The surface that this nanobody covers on the flagellar protein FliT, from Gammaproteobacteria, is mostly helical. Leucines and an alanine form a nonpolar patch, bordered by lysines, a glutamine and a pair of acidic residues. All structures and binding outcomes described here are computed, and none has been measured in an experiment.

Target sequence: MQLAKKAELCQKLREKIDLLLESESYDIELVVALNDQLGQLLVQAVDPSEDVEQHALFLQQNLDWLKVSMAKLSKEKDAVAVSMLQVQKGRRAKHSYTQHN

Starting nanobody: QVQLVESGGGLVQAGDSLRLSCAASGRTGFSFAMGWFRQALGKEREFVAVIIRLDGTTYYTDSVKGRFTISRDNAKNTVYLQMNSLKPEDTAVYYCARQTLYTDDDGTSPEDYDYWGQGTQVTVSS

Predicted complex (target, then binder):
């Protein structure tokens, strides 16, 4: 998938998750499914012809969003917080960071 | 991998009711939309009804509004189509479909769906 289309889809996924998380009683399974698709898009291999800087900005935007979103979730965790943490860990490993337990 | 199996079709008379069921077999992911399409002999497959998981919104093609009701049971991973006041024009093969990847569409286009059932025949005689 081309970077521009992937970025647009990831933005739509983030917007839907944000809207759902504003509710006091949100559909956890739906949020996890949206986040799983976001994670799949973030771990896709980089096309060698794509602009490396644009790809790095795309990834940073989504990782920053994950960090903010996890900070908003309550300390009494649900499947959403665990799902977001798994996506963050997977993408950090692809950026040459060592993954810790 | 995933198979969708329709049931509940058959031969009925005009004015009768039928309830179609669509069950998934195998490991199914989350469905963002579940829909019914139909194809009459010599015609293209057409949209009938959809239920959207995001907000529970339902859409129906105009010719079935008020007569057909789509519903879902997420625990059983099953979608239903209650068809009341059936007409000969409703005669078709009915297909269920599932969208397992989110799109920003309304679920009325066949291109939005990545899994399809084999179809069940509904025949309405006058």
């Amino acid at each position: 998938m081309q970077l521009a289309k992937k970025a647009e889809l990831c933005q739509k996924l983030r917007e839907k998750i944000d809207l759902l998380l504003e509710s006091e009683s949100y559909d956890i399974e739906l949020v996890v499914a949206l986040n799983d698709q976001l994670g799949q898009l973030l771990v896709q291999a980089v096309d060698p012809s794509e602009d490396v800087e644009q790809h790095a900005l795309f990834l940073q935007q989504n990782l920053d969003w994950l960090k903010v979103s996890m900070a908003k979730l309550s300390k009494e965790k649900d499947a959403v917080a665990v799902s977001m943490l798994q996506v963050q860990k997977g993408r950090r490993a692809k950026h040459s960071y060592t993954q810790h337990n | 991998q995933v198979q969708l199996v329709e049931s509940g079709g058959g031969l009925v008379q005009a004015g009768d009711s039928l309830r179609l069921s669509c069950a998934a077999s195998g490991r199914t992911g989350f469905s963002f939309a579940m829909g019914w399409f139909r194809q009459a002999l010599g015609k293209e497959r057409e949209f009938v009804a959809v239920i959207i998981r995001l907000d529970g919104t339902t859409y129906y093609t105009d010719s079935v509004k008020g007569r057909f009701t789509i519903s879902r049971d997420n625990a059983k991973n099953t979608v239903y189509l209650q068809m009341n006041s059936l007409k000969p024009e409703d005669t078709a093969v009915y297909y269920c479909a599932r969208q397992t990847l989110y799109t920003d569409d309304d679920g009325t286009s066949p291109e939005d769906y990545d899994y399809w059932g084999q179809g069940t025949q509904v025949t309405v005689s006058s």

Residues are numbered sequentially along each chain, not by an antibody scheme, and every mutation is in the binder. At the start, the binder's CDR1 rests F30 and F32 on the target around L30 and A33. CDR2 supplies R53 and L54, while CDR3 supplies L101, Y102 and D104.

The first trial is R53N, at a CDR2 arginine that forms salt bridges with the target's D27 and E29. The modelled interaction gets much weaker, and the variant has no reliable docked position. Asparagine is short and neutral, so it probably can neither reach the acidic pair nor offset its charge.

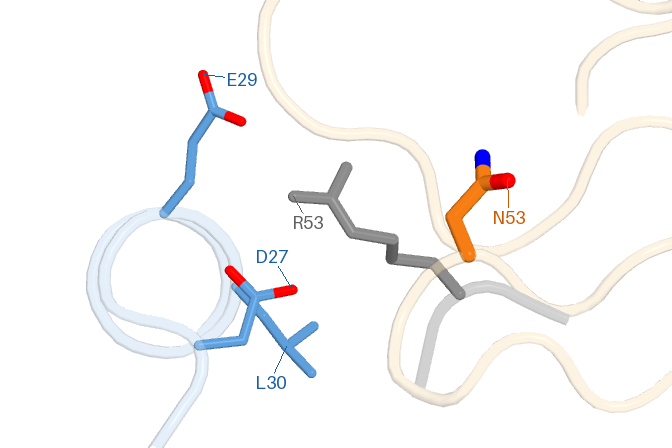
R53N near target D27, E29 and L30, overlaid on the earlier pose, with the old side chain gray, the new one orange and target residues blue. Here and below, any dashes link polar atoms that lie close in one sampled model; only those that persist from model to model count as bonds in the text.

Y102V replaces a CDR3 tyrosine that lies against the target's L13, K16 and L34 and makes a backbone hydrogen bond to Q37. This is expected to hurt badly. The binder's placement becomes uncertain, plausibly because valine, though nonpolar, is too small to cover the surface that the ring spans.

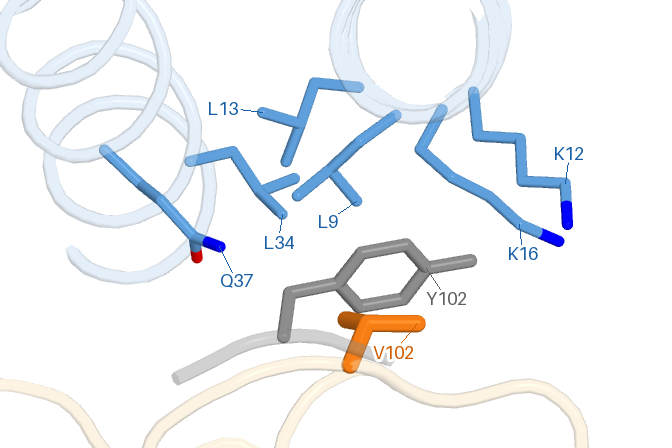
Y102V overlaid on the earlier pose, with target L9, K12, L13, K16, L34 and Q37.

Next comes F30Y+F32W+R53V+D104W. Binder F30 touches the target's E29, L30 and A33, and F32 touches L30, A33 and L34. R53 pairs with the acidic residues, while D104 leans on target K12 and forms a salt bridge with it. The modelled interaction weakens sharply, leaving no dependable pose. Lost charge pairs and crowding by larger rings are both possible causes, and the trial cannot separate them.

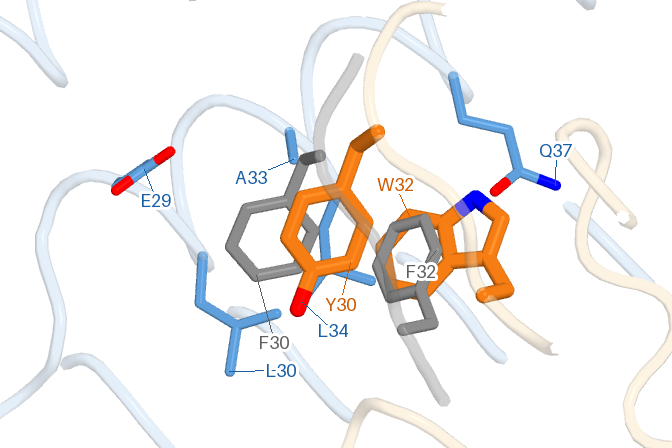
F32W and F30Y beside target E29, L30, A33, L34 and Q37.

F32L+L54I+Y102K+D104L alters all three loops. It replaces both rings that meet target L34, the leucine that touches target L30, and the aspartate paired with K12. The set is expected to hurt greatly, and no convincing complex emerges. Placing a lysine near the target's own K12 and K16 may be unfavorable, although any of the mutations could contribute.

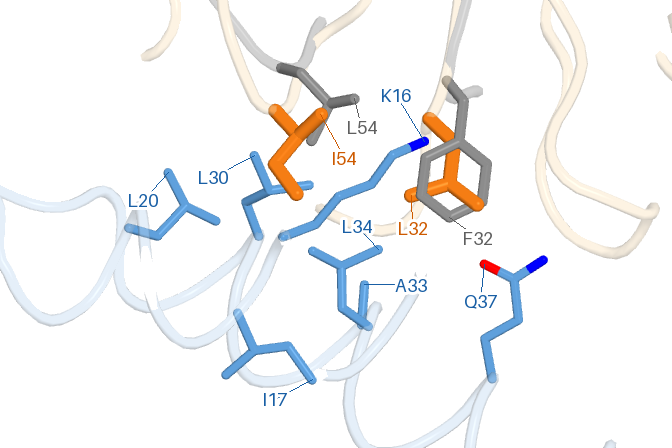
L54I and F32L with target K16, I17, L20, L30, A33, L34 and Q37.

In T28G+M34D+Q99T+D106P, none of the original binder residues is in steady contact with the target. The modelled interaction gets weaker, and the docking is no longer well defined. Direct contacts do not explain this; a change in the shape of the loops is one possibility.

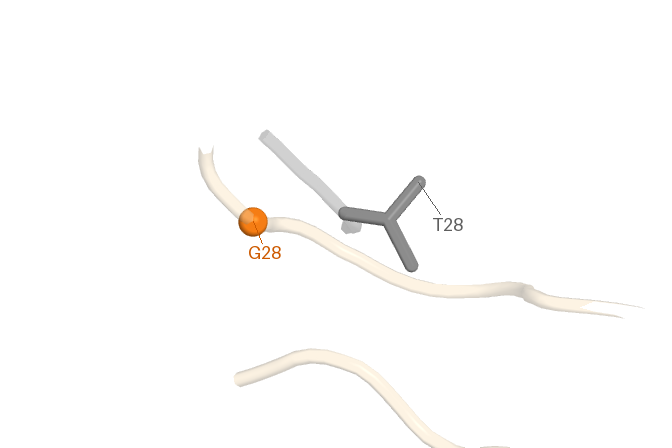
T28G, with no target residue close enough to be drawn.

T28G+Y102W combines a mutation at the noncontacting T28 with a new ring in place of the tyrosine that meets target L13, K16, L34 and Q37. The pair is expected to help, and both mutations are carried forward in the best design so far. W102 keeps L13, L34 and the backbone hydrogen bond to Q37, and now lies against L9 and K12 rather than K16. A broad indole suits leucines and the hydrocarbon stems of lysines, which may account for the gain. G28 makes no steady contact, but an indirect contribution cannot be excluded.

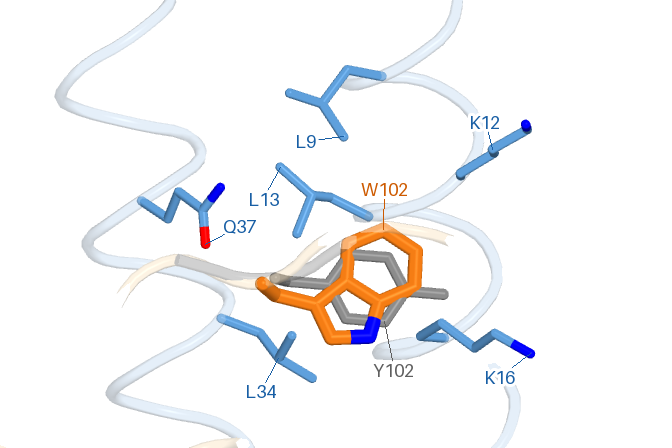
Y102W among target L9, K12, L13, K16, L34 and Q37.

L101I swaps the CDR3 leucine that rests on target Q37 for its isomer. The result is a weaker modelled interaction. Isoleucine only grazes Q37, and its branch next to the backbone may fit this part of the loop less comfortably.

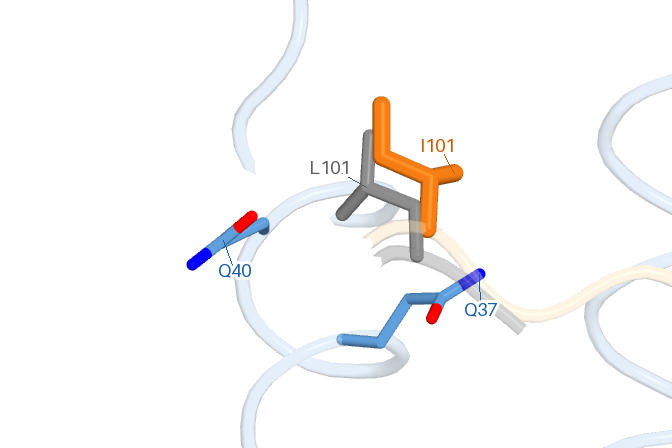
L101I next to target Q37 and Q40.

With W102T, a threonine takes the place of the indole that covers target L9, K12, L13 and L34 and holds the backbone bond to Q37. The modelled interaction becomes far weaker, with no trustworthy pose. As with valine, a small branched side chain probably leaves too much of the nonpolar patch uncovered.

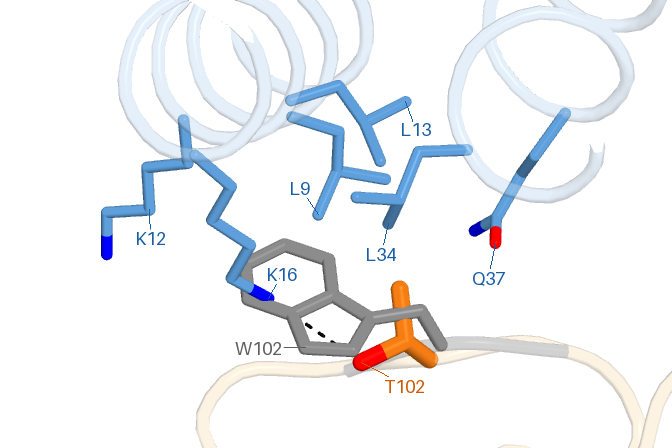
W102T with target L9, K12, L13, K16, L34 and Q37.

L101D puts a charge where leucine meets target Q37. The modelled interaction stays about the same, and leucine is retained. Aspartate also rests against Q37, suggesting that this polar neighbor does not require a hydrophobic partner. Unlike isoleucine, aspartate branches at the same point as leucine, so shape may matter more here.

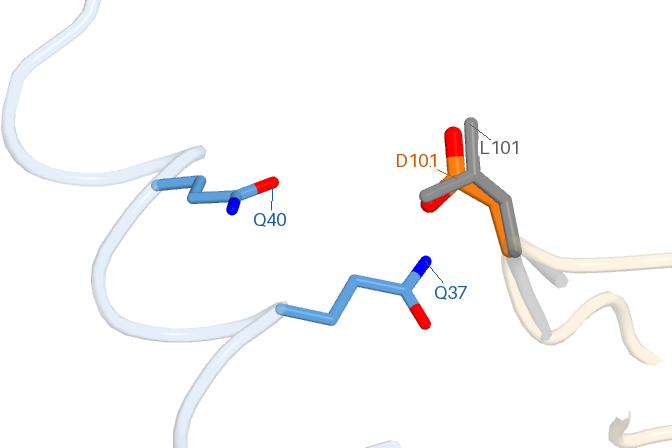
L101D next to target Q37 and Q40.

F32L+R53F exchanges the ring on target L30, A33 and L34, along with the arginine bridging D27 and E29. Together they are expected to hurt severely, and the binder finds no settled position. Phenylalanine cannot form salt bridges, and leucine offers less surface than a ring. Since R53N alone causes a large predicted loss, the cost of F32L remains unknown.

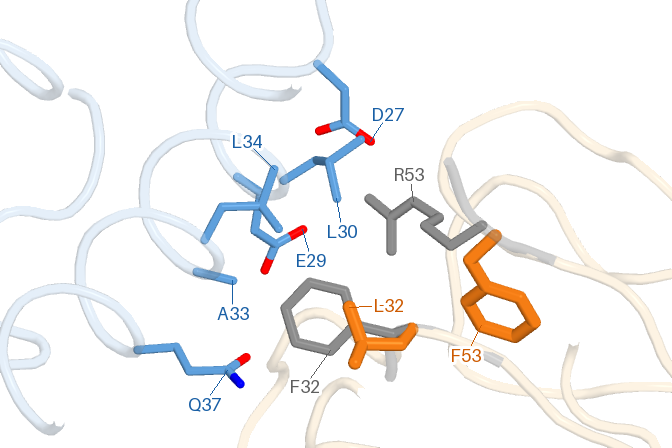
F32L and R53F overlaid on the earlier pose, with target D27, E29, L30, A33, L34 and Q37.

The next trial is I52K+L54A+D55F+L101Y. In the best design so far, binder I52 and D55 have no steady target contact, L54 touches the target's K16, L20 and L30, and L101 touches Q37. The modelled interaction gets stronger, and all four mutations are kept. F55 now lies on L20, A54 only brushes K16 and L30, and R53 gains contact with L30. K52 has no steady partner, Y101 just skims Q37, and D104 loses its salt bridge to K12. Shrinking residue 54 may let its neighbors settle onto the leucines, but no single mutation can be credited.

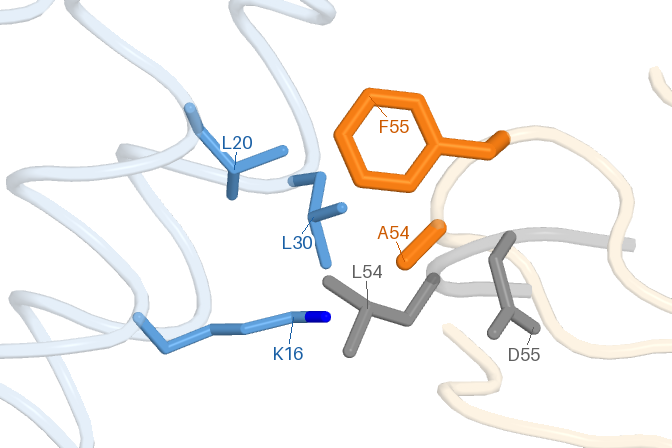
L54A and D55F facing target K16, L20 and L30.

R53K preserves the positive charge of the arginine, which now both bridges target D27 and E29 and lies on L30. The modelled interaction gets much weaker. Lysine keeps those same partners, so the contacts alone do not explain the loss. Arginine's flat guanidinium group can donate hydrogen bonds in more directions, and may engage the two carboxylates better than a single amine does.

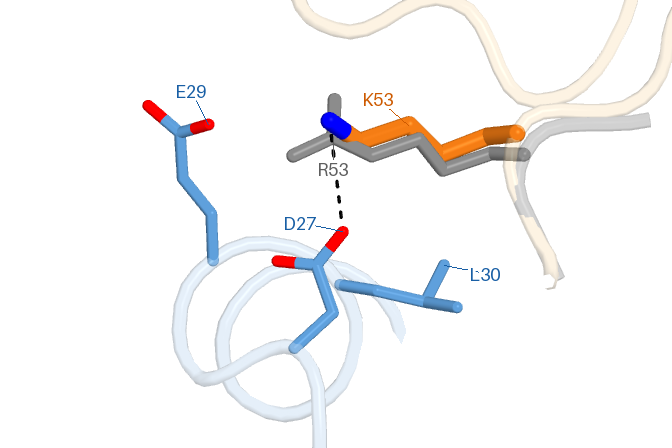
R53K with target D27, E29 and L30.

F32V+R53Y replaces the phenylalanine on target L30, A33 and L34 and the arginine that meets D27, E29 and L30. This combination is expected to hurt a great deal, and it yields no credible pose. Tyrosine can donate a hydrogen bond but lacks the positive charge, while valine probably leaves a gap over the leucines. Their separate effects are unresolved.

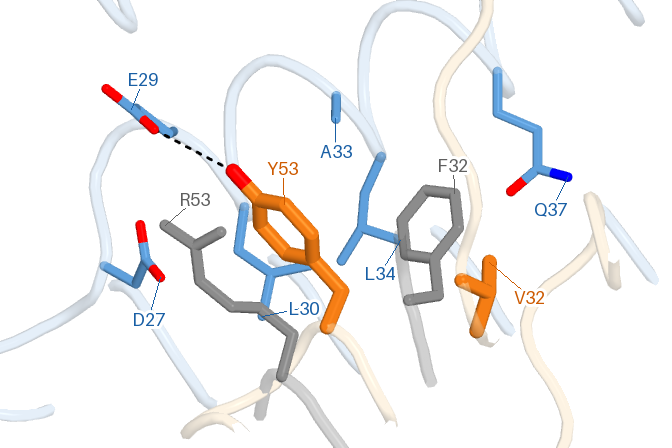
R53Y and F32V beside target D27, E29, L30, A33, L34 and Q37.

F30K+D104K introduces lysines in place of the ring on target E29, L30 and A33 and the aspartate resting on K12. A much weaker modelled interaction follows, with the binder's position left in doubt. Any attraction between K30 and E29 might be outweighed by the lost ring, by repulsion between K104 and K12, or by both.

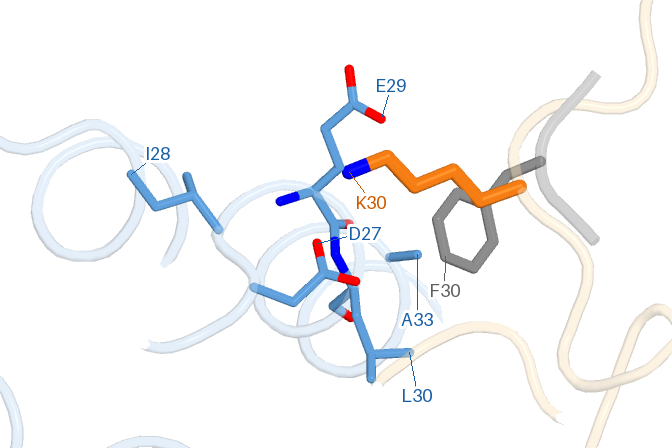
F30K overlaid on the earlier pose, with target D27, I28, E29, L30 and A33.

M34D is tried on its own, at a CDR1 methionine with no steady target contact. It is expected to help and joins the best design so far. The aspartate has no steady contact either, so the interface offers no direct explanation. This position usually points into a nanobody's core, where a charge could compromise folding, and the predicted gain deserves caution. M34D and T28G both belong to the earlier unfavorable set with Q99T and D106P, which shows how little a combined result says about each member.

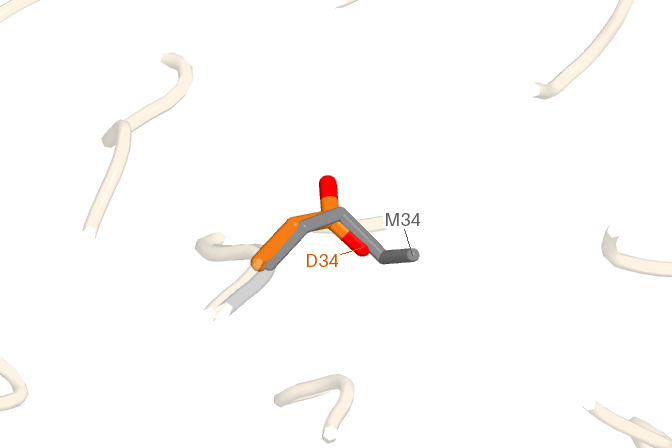
M34D, with no target residue close enough to be drawn.

G107A+P110A changes two CDR3 residues that make no steady contact with FliT. The modelled interaction is essentially unchanged, and the pair is not adopted. Neither alanine gains a steady partner, and the loop apparently tolerates them.

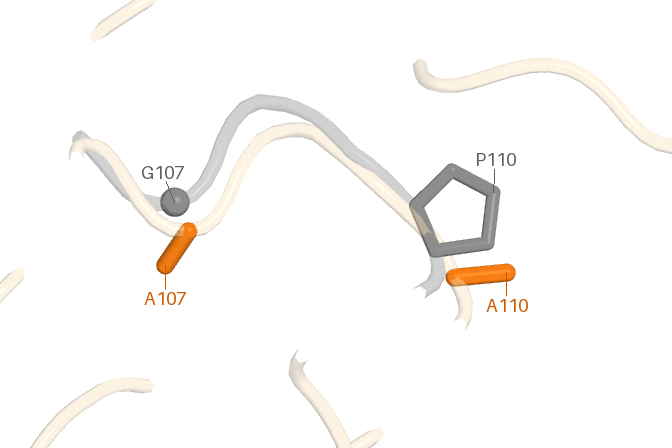
G107A and P110A, with no target residue close enough to be drawn.

The best design overall carries T28G+M34D+I52K+L54A+D55F+L101Y+Y102W. Its modelled interaction is far stronger than that of the starting nanobody, and its interface is predicted with confidence. In this model, binder Y101 lies against target L9 and Q37, and W102 reaches K16 as well as its other partners.

Final nanobody: QVQLVESGGGLVQAGDSLRLSCAASGRGGFSFADGWFRQALGKEREFVAVIKRAFGTTYYTDSVKGRFTISRDNAKNTVYLQMNSLKPEDTAVYYCARQTYWTDDDGTSPEDYDYWGQGTQVTVSS

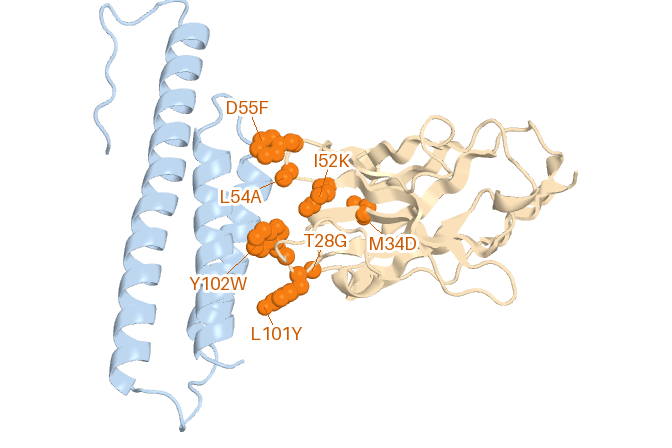
The final complex, with the target pale blue, the binder pale orange and side chains that differ from the start shown as orange spheres.

For this face of FliT, the predictions favor aromatic cover for the leucines and an arginine for the acidic edge. The clearest preferences are binder R53, facing target D27 and E29, and a large ring at binder position 102, with tryptophan in the best design spanning L9, K12, L13, K16 and L34 and bonding through its backbone to Q37. Binder F30 and F32 cover the region around target L30 and A33 and are worth keeping, although they are only ever changed alongside other residues. F55 on target L20, with a small neighbor at 54, is favored as part of a group. Position 101 accepts varied chemistry beside target Q37, and D104 stays against K12 without its salt bridge appearing essential. The predictions argue against replacing R53, even with lysine, against small side chains at 102 and against isoleucine at 101. More tentatively, they discourage placing positive charges next to the target's lysines.